# A minibinder against an Archaeoglobales CARDB domain-containing protein

The starting design is an 86-residue minibinder that lays its fourth strand alongside a strand of its target, a CARDB domain-containing protein from an Archaeoglobales archaeon.

Target sequence: MQLVAEEIRLSNPSPEAGESIKVHVKIYNSGEALKNVWVFFYWVPELIFNNQQLKKYLNPEYEIHKEFFEEFNSNTQKTVTFDWTVKEGFKGLFVYAEIQGD

Starting binder: QPEYYFDKNGDAVGVYEKKGKSKDKKLFVLVLKIDDDNYIVTSYEKDKDGVYPRWQQLMTEKEAKDFLKRQGYKPSKPDIEYILKQ

This is the structural model for those sequences.
């Protein structure tokens, strides 16, 4: 899809389970202007490298935050910041954009 | 002299790198094809202590190429087997 996370920064890059951290994300729209788009942030206990794992982890149990953009103009960047209490087994983050209007 | 992003098993894999924000840090990206239209793009940070995955996302080939160009990533030929085990 046309929304891409270009940079993610953790306030503590090597956090322990139970630690509260801030997550900063820069999202870029490389395509046409979008309306009513959601961006979802998931944590994963193992990296995703196939469709089976993608289906396993893109669900509410692993969601840590979601952000709604009423408008996201072409060739622009937006910054998202949220707090997260790190889960046991945390390995990485997964970013997924869903365009409203399916 | 490979010009394409395949491992020895024929999977589409590409590794790209750029300098991090400090001299001791390097950023790199592993691009792996998972089906006809989709790639998993995994972003890593390397520092003095190791290689750490940071985030993943799903992209089309066009999105991945545009991302790599816009971010200034250059092709890299590191040990792919080592990276995949991280």
């Amino acid at each position: 899809m046309q929304l891409v996370a270009e940079e993610i920064r953790l306030s503590n890059p090597s956090p322990e389970a139970g630690e509260s951290i801030k997550v900063h994300v820069k999202i870029y729209n490389s395509g046409e202007a979008l309306k009513n788009v959601w961006v979802f942030f998931y944590w994963v206990p193992e990296l995703i490298f196939n469709n089976q794992q993608l289906k396993k982890y893109l669900n509410p149990e692993y969601e840590i935050h979601k952000e709604f953009f009423e408008e996201f103009n072409s060739n622009t960047q937006k910054t998202v910041t949220f707090d997260w209490t790190v889960k046991e087994g945390f390995k990485g983050l997964f970013v997924y954009a869903e365009i409203q209007g399916d | 002299q490979p010009e394409y992003y395949f491992d020895k098993n024929g999977d589409a894999v590409g590794v790209y790198e750029k300098k991090g924000k400090s001299k001791d840090k390097k950023l790199f990206v592993l691009v792996l094809k998972i089906d006809d239209d989709n790639y998993i793009v995994t972003s890593y940070e390397k520092d003095k202590d190791g290689v750490y995955p940071r985030w993943q996302q799903l992209m089309t080939e066009k999105e991945a190429k545009d991302f790599l160009k816009r971010q200034g990533y250059k092709p890299s030929k590191p040990d792919i087997e080592y990276i995949l085990k991280q």

Binder R54 and Q56 pair with target L93 and V95 through backbone hydrogen bonds. On one side, the binder's sheet covers the hydrophobic target loop residues L47, I48 and F49. On the other, its first helix meets target V4, E6 and Y28.

Nothing here is measured: the structures are predicted, and each outcome is deduced from how a model scores the interface. Every variant mutates the binder and is compared with the running best, initially the starting design.

## The paired strand and its surroundings

Problem: How does a variant with K21->E, Y44->F and Q71->H fare?

Solution: It is level with the start by the score. The loop mutation at 21 removes a positive charge near target R9 but forms no lasting contact. F44 rests on target L47 as tyrosine did, and H71 adds a hydrogen bond to target E6 without evident net benefit.

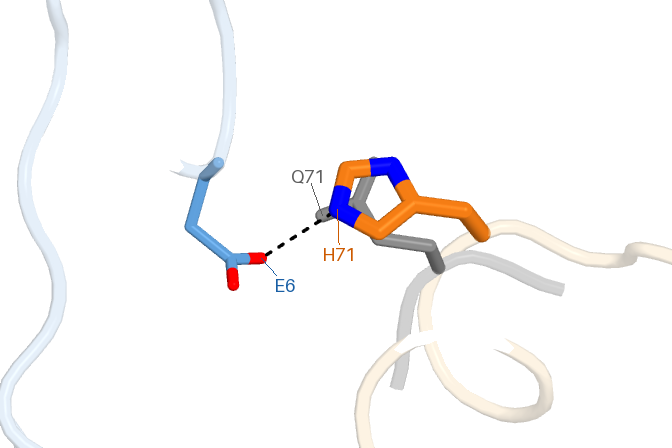
Q71->H beside target E6, with the old side chain gray, the new one orange and target residues blue. Dashes in these pictures mark polar contacts in a single prediction; the text goes by what most predictions agree on, which may be fewer bonds.

Problem: What follows from I34->N, R54->Y and Q56->I?

Solution: The calculation shows no clear preference, so the start stays. N34 hydrogen-bonds to target N51, while binder D35 stops doing so. Y54 leaves target P13 for L47 and K91. I56 loses glutamine's hydrogen bond to the target I48 backbone but still lies against I48 and F94. Strand pairing survives, which may explain the tolerance.

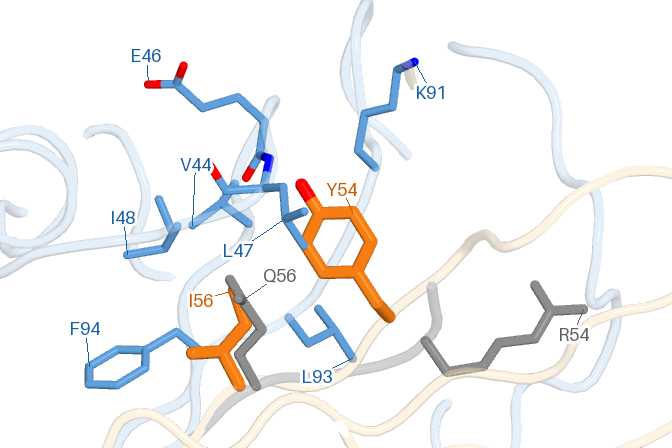
Q56->I and R54->Y near target L47, I48, K91, L93 and F94.

Problem: What do I34->S, F67->W and R70->Q do together?

Solution: The variant is far inferior by the score. S34 hydrogen-bonds to target N51, but both helix positions lose target E6, including arginine's salt bridge. The backbone bond from binder R54 to target L93 also disappears, suggesting that the disturbance reaches the paired strand.

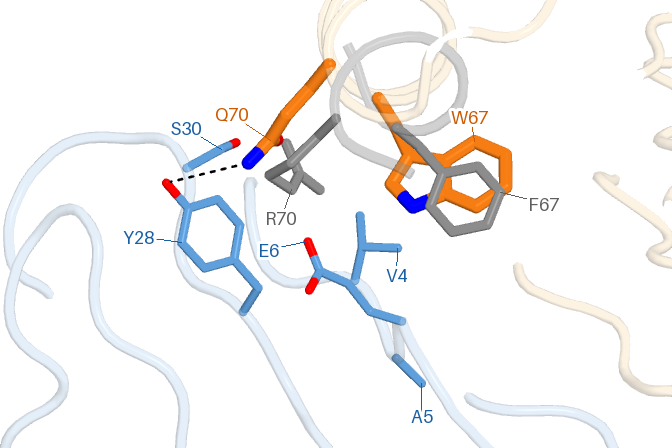
R70->Q and F67->W near target V4, E6 and Y28.

Problem: How does the design respond to G10->P and W55->Y?

Solution: It is predicted to bind more tightly and becomes the running best. Tyrosine keeps tryptophan's packing against target I8 and L93, leaves E7, and hydrogen-bonds to the backbone of A5 and E6. The smaller ring may fit better. Binder P10 makes no stable target contact, though it could contribute by stiffening its loop.

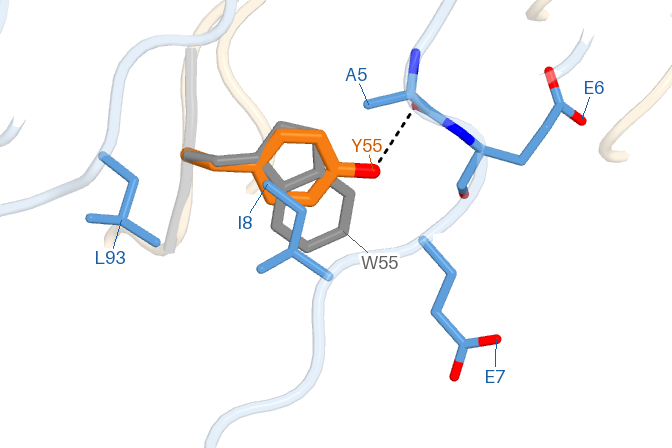
W55->Y among target A5, E6, E7, I8 and L93.

Problem: What happens with Q57->F and L58->V in strand 4?

Solution: The calculation strongly disfavors the pair. F57 lies against target A5, I8 and V95 but cannot make glutamine's hydrogen bond to the A5 backbone. V58 trades target L54 for Y96, and binder Y55 loses its bond to target E6. Added hydrophobic contact seems a poor substitute for these polar links.

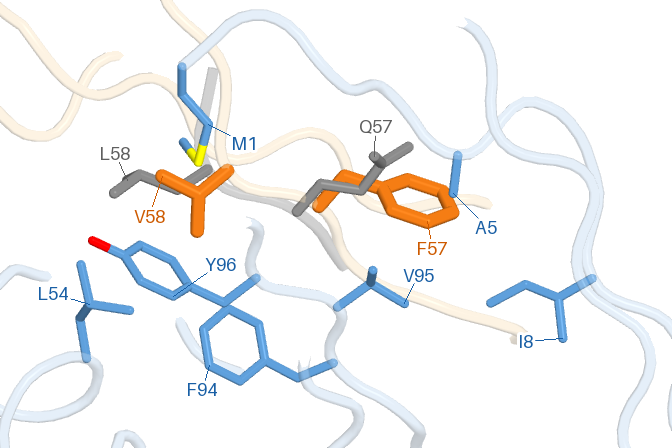
Q57->F and L58->V near target A5, I8, F94, V95 and Y96.

Problem: What is the effect of R54->K, Y55->S and Q56->R?

Solution: Predicted binding is much weaker. These residues formed the center of the strand pairing and reached target P13, I8 and I48, respectively. Their replacements cannot be placed reliably, so no new contacts explain the result.

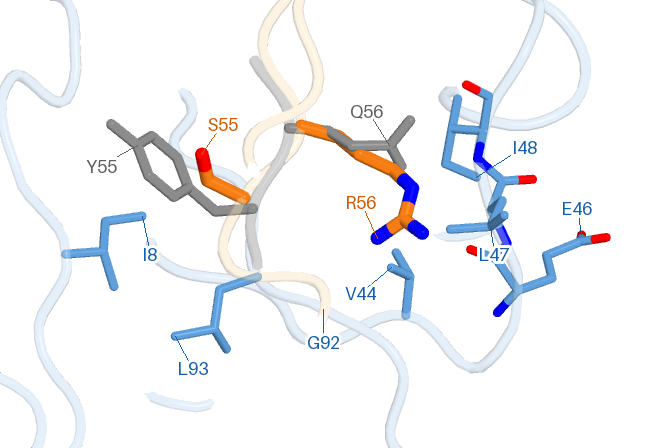
Q56->R and Y55->S with target I8, L47, I48 and L93.

Problem: How does Y55->S fare alongside L32->K and Q71->K?

Solution: The score is essentially unchanged, and the running best stands. S55 retains only its contact with target I8. However, K32 hydrogen-bonds to the target F49 backbone and K71 forms a salt bridge with target E6, possibly compensating. Serine at 55 therefore need not disrupt the complex.

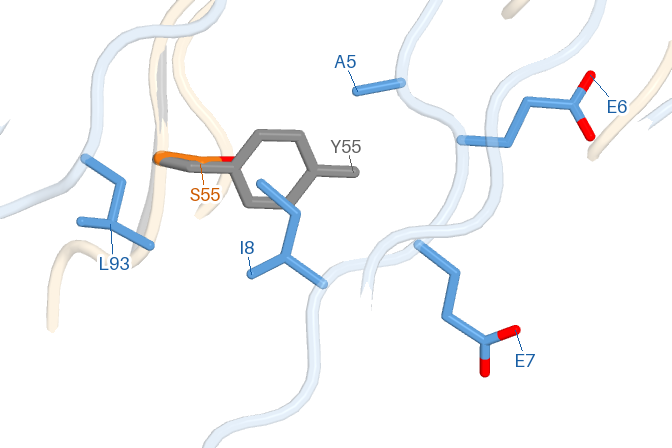
Y55->S beside target A5, E6, I8 and L93.

## The sheet face and the target's edge strand

Problem: What comes of L32->I, D36->E and S43->I?

Solution: This variant is superior by the score, and all three mutations carry forward. I32 meets target F49 just as leucine did, while E36 and I43 make no persistent target contact. Binder Q57 gains a hydrogen bond to the target L3 backbone. Isoleucine favors strands and may steady the sheet, but the direct contacts offer little explanation.

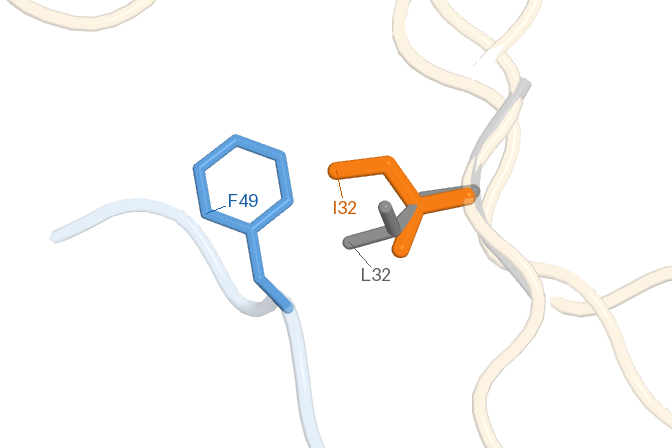
L32->I against target F49.

Problem: How do I40->V, R54->G and R70->Q compare?

Solution: They are disfavored by the calculation. The shorter V40 keeps target I48 but loses L54 and F94. G54 loses the hydrogen bonds to target P13 and L93, and Q70 gives up the salt bridge to target E6. Any of these losses could matter.

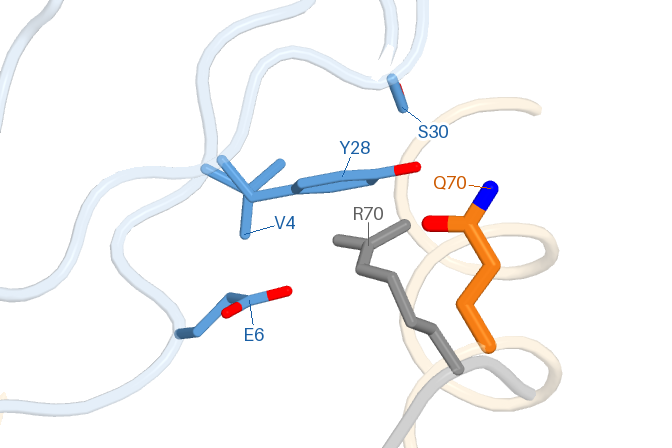
R70->Q near target V4, E6, Y28 and S30.

Problem: What results from Y55->F, R70->K and Q71->D?

Solution: The model predicts weaker binding. F55 preserves the ring's packing but, lacking a hydroxyl, loses the hydrogen bonds to target A5 and E6. K70 keeps the salt bridge to target E6, whereas D71 places a negative charge beside that glutamate. Repulsion is a plausible contributor.

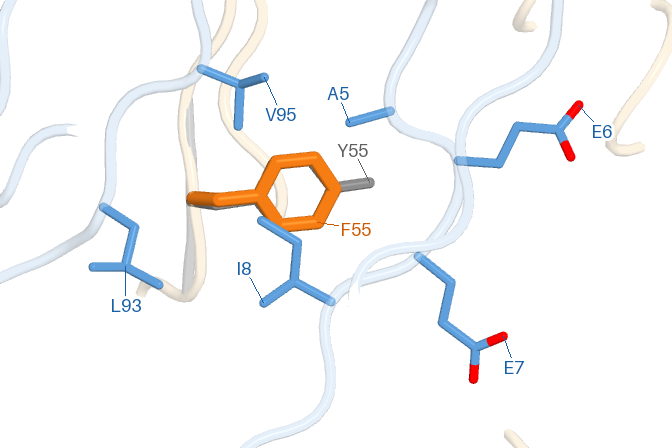
Y55->F among target A5, E6, E7, I8, L93 and V95.

Problem: Where do N38->D, Y55->L and P78->V leave the design?

Solution: The calculation favors this variant, which becomes the running best. L55 gives up tyrosine's hydrogen bonds and nestles among target A5, I8, L93 and V95, while binder R54 gains contact with target I8 and L10. A good hydrophobic fit apparently can replace those bonds. D38 and V78 have no lasting target contact, but indirect effects remain possible.

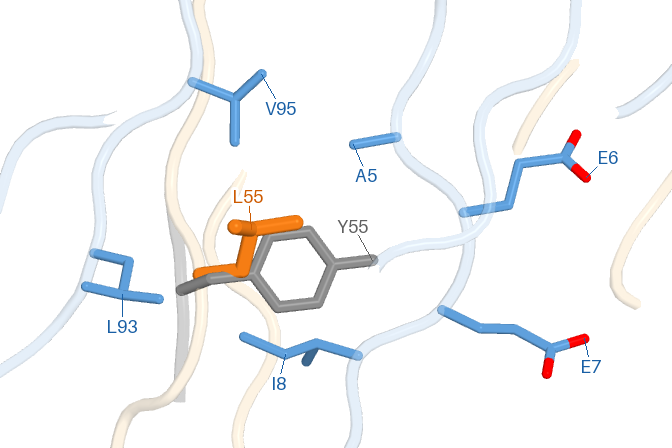
Y55->L with target A5, I8, L93 and V95.

Problem: What about Y44->R with L55->I?

Solution: The pair is inferior by the score. R44 loses the contact tyrosine made with target L47, and binder P53 loses L47 too. I55 remains in the hydrophobic patch but exchanges target A5 for V25. Either the exposure of L47 or isoleucine's different branching could be responsible.

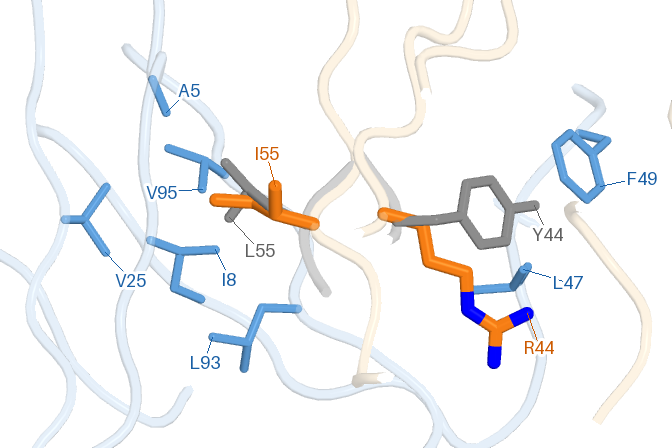
L55->I and Y44->R near target A5, I8, V25, L47 and L93.

## The hydrophobic loop and the helix contacts

Problem: How are I40->W, I43->N and Q56->F received?

Solution: They are heavily disfavored by the calculation. W40 adds contact with target L54, and N43 only grazes the target. F56 loses target F94, the hydrogen bond to I48 and the backbone pairing with V95. Two larger rings beside target I48 may crowd the interface, and N43 may weaken the binder's sheet.

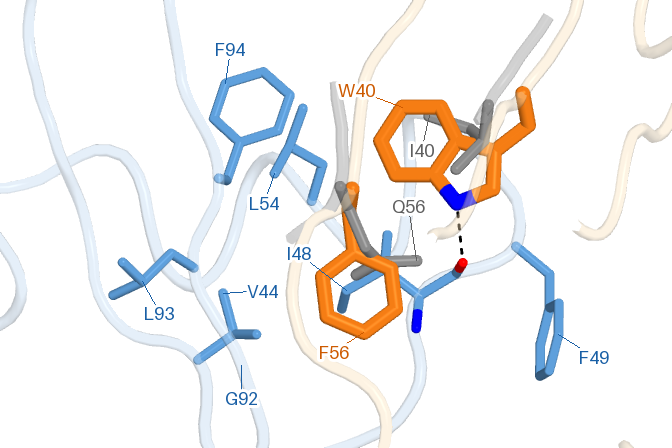
Q56->F and I40->W around target V44, I48, F49, L54 and F94.

Problem: What is the outcome of L58->W and R70->L?

Solution: This variant is predicted to bind more weakly. W58 packs against target F94 and Y96, where leucine made little contact. L70 still reaches target Y28 but cannot form a salt bridge with E6. The extra aromatic packing apparently does not repay that loss.

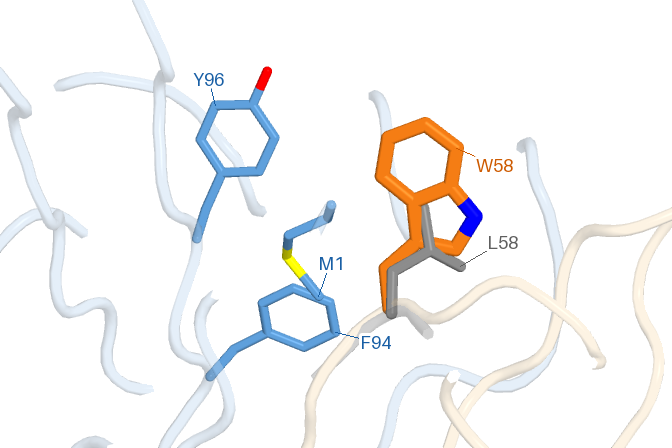
L58->W near target M1, F94 and Y96.

Problem: How does the combination T42->N, R54->K and Q71->Y perform?

Solution: By the score, it is markedly inferior. N42 remains marginal to the interface, and Y71 preserves glutamine's contacts with target E6. K54 keeps only target I8, losing L10, P13 and the backbone bond to L93. Positive charge alone seems insufficient here, since the uncharged tyrosine kept the pairing in a tolerated variant.

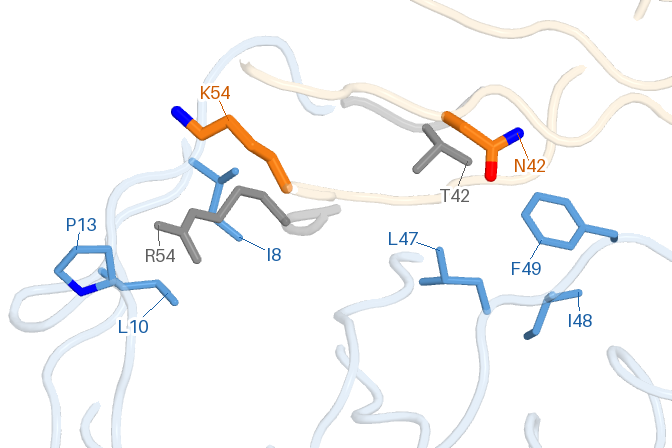
R54->K and T42->N with target I8, L10, P13, I48 and F49.

Problem: What do L55->W, Q56->M and Q71->K bring?

Solution: The predicted affinity falls sharply. W55 hydrogen-bonds to target A5 but loses V95, and binder R54 loses target I8. M56 maintains strand pairing without the hydrogen bond to target I48, while K71 forms a salt bridge with target E6. That lysine was tolerated earlier, so the strand mutations are the likelier cause.

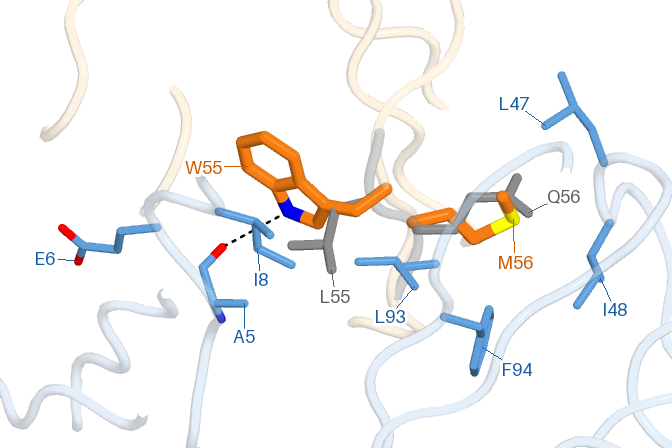
Q56->M and L55->W near target A5, I8, I48, L93 and F94.

Problem: What changes with L30->M, F67->M and R70->V?

Solution: The calculation disfavors the variant. M30 keeps leucine's contact with target F49, M67 keeps target V4, and V70 keeps target Y28. Both helix residues lose target E6, however, suggesting that hydrophobic contact alone serves this edge poorly.

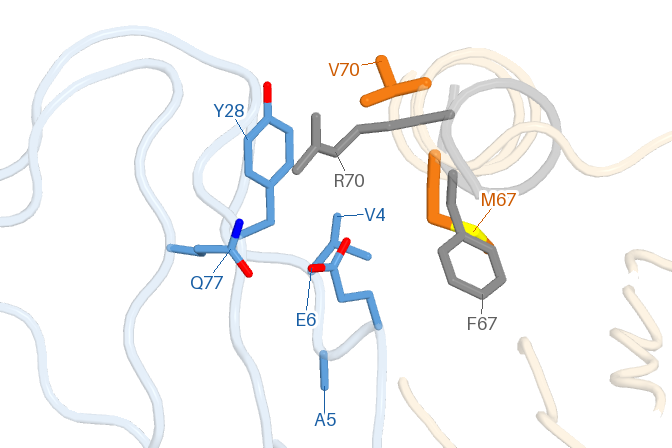
F67->M and R70->V near target V4, E6 and Y28.

Problem: How does I40->L fare with Q56->M?

Solution: The result is inferior by the score. L40 covers target I48 and F49 but loses F94. M56 retains strand pairing but loses target L47 and the hydrogen bond to I48. Isoleucine at 56 also lacked that bond in a tolerated variant, so side-chain shape probably matters too.

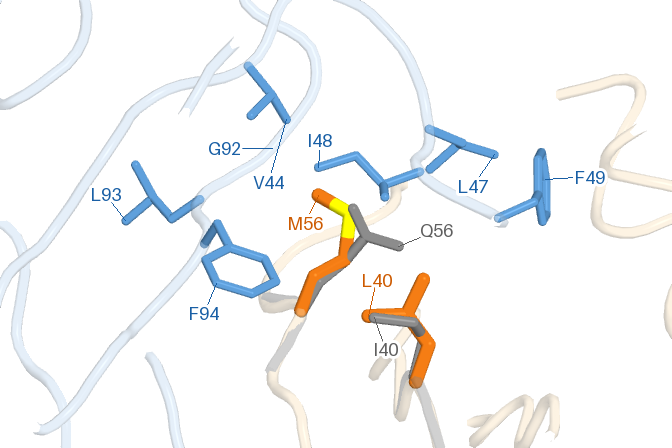
Q56->M and I40->L near target L47, I48, F49 and F94.

## The whole interface

The overall best is the variant that introduced N38->D, Y55->L and P78->V, and it also carries G10->P, L32->I, D36->E and S43->I. It is far superior to the start by the score, with a confidently predicted interface.

Final binder: QPEYYFDKNPDAVGVYEKKGKSKDKKLFVLVIKIDEDDYIVTIYEKDKDGVYPRLQQLMTEKEAKDFLKRQGYKPSKVDIEYILKQ

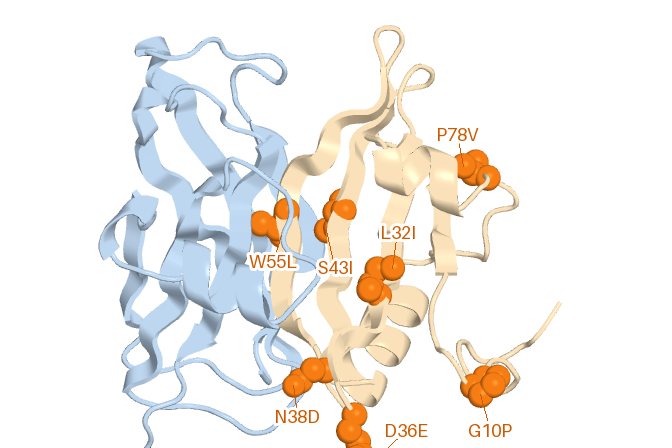
The final complex, with the target pale blue, the binder pale orange and side chains that differ from the start as orange spheres.

Because mutations always came in groups, individual preferences are inferences. The predictions favor a binder strand that keeps its backbone pairing with target L93 and V95. Along it, they favor arginine at 54 reaching target P13, leucine at 55 filling the patch of target A5, I8, L93 and V95, and glutamines at 56 and 57 bonding to the backbone of target I48 and A5.

Around the target's L47–F49 loop, the calculation favors hydrophobic cover from binder L30, I32 and I40, with an aromatic ring at 44. On the helix, it favors F67 over target V4, R70 paired with target E6, and a neutral polar or positive residue at 71.

The predictions argue against lysine or glycine at binder position 54, large aromatics at 40, 56 or 57, methionine at 56, and an acid beside target E6. Every variant replacing binder I40 or R70 is disfavored.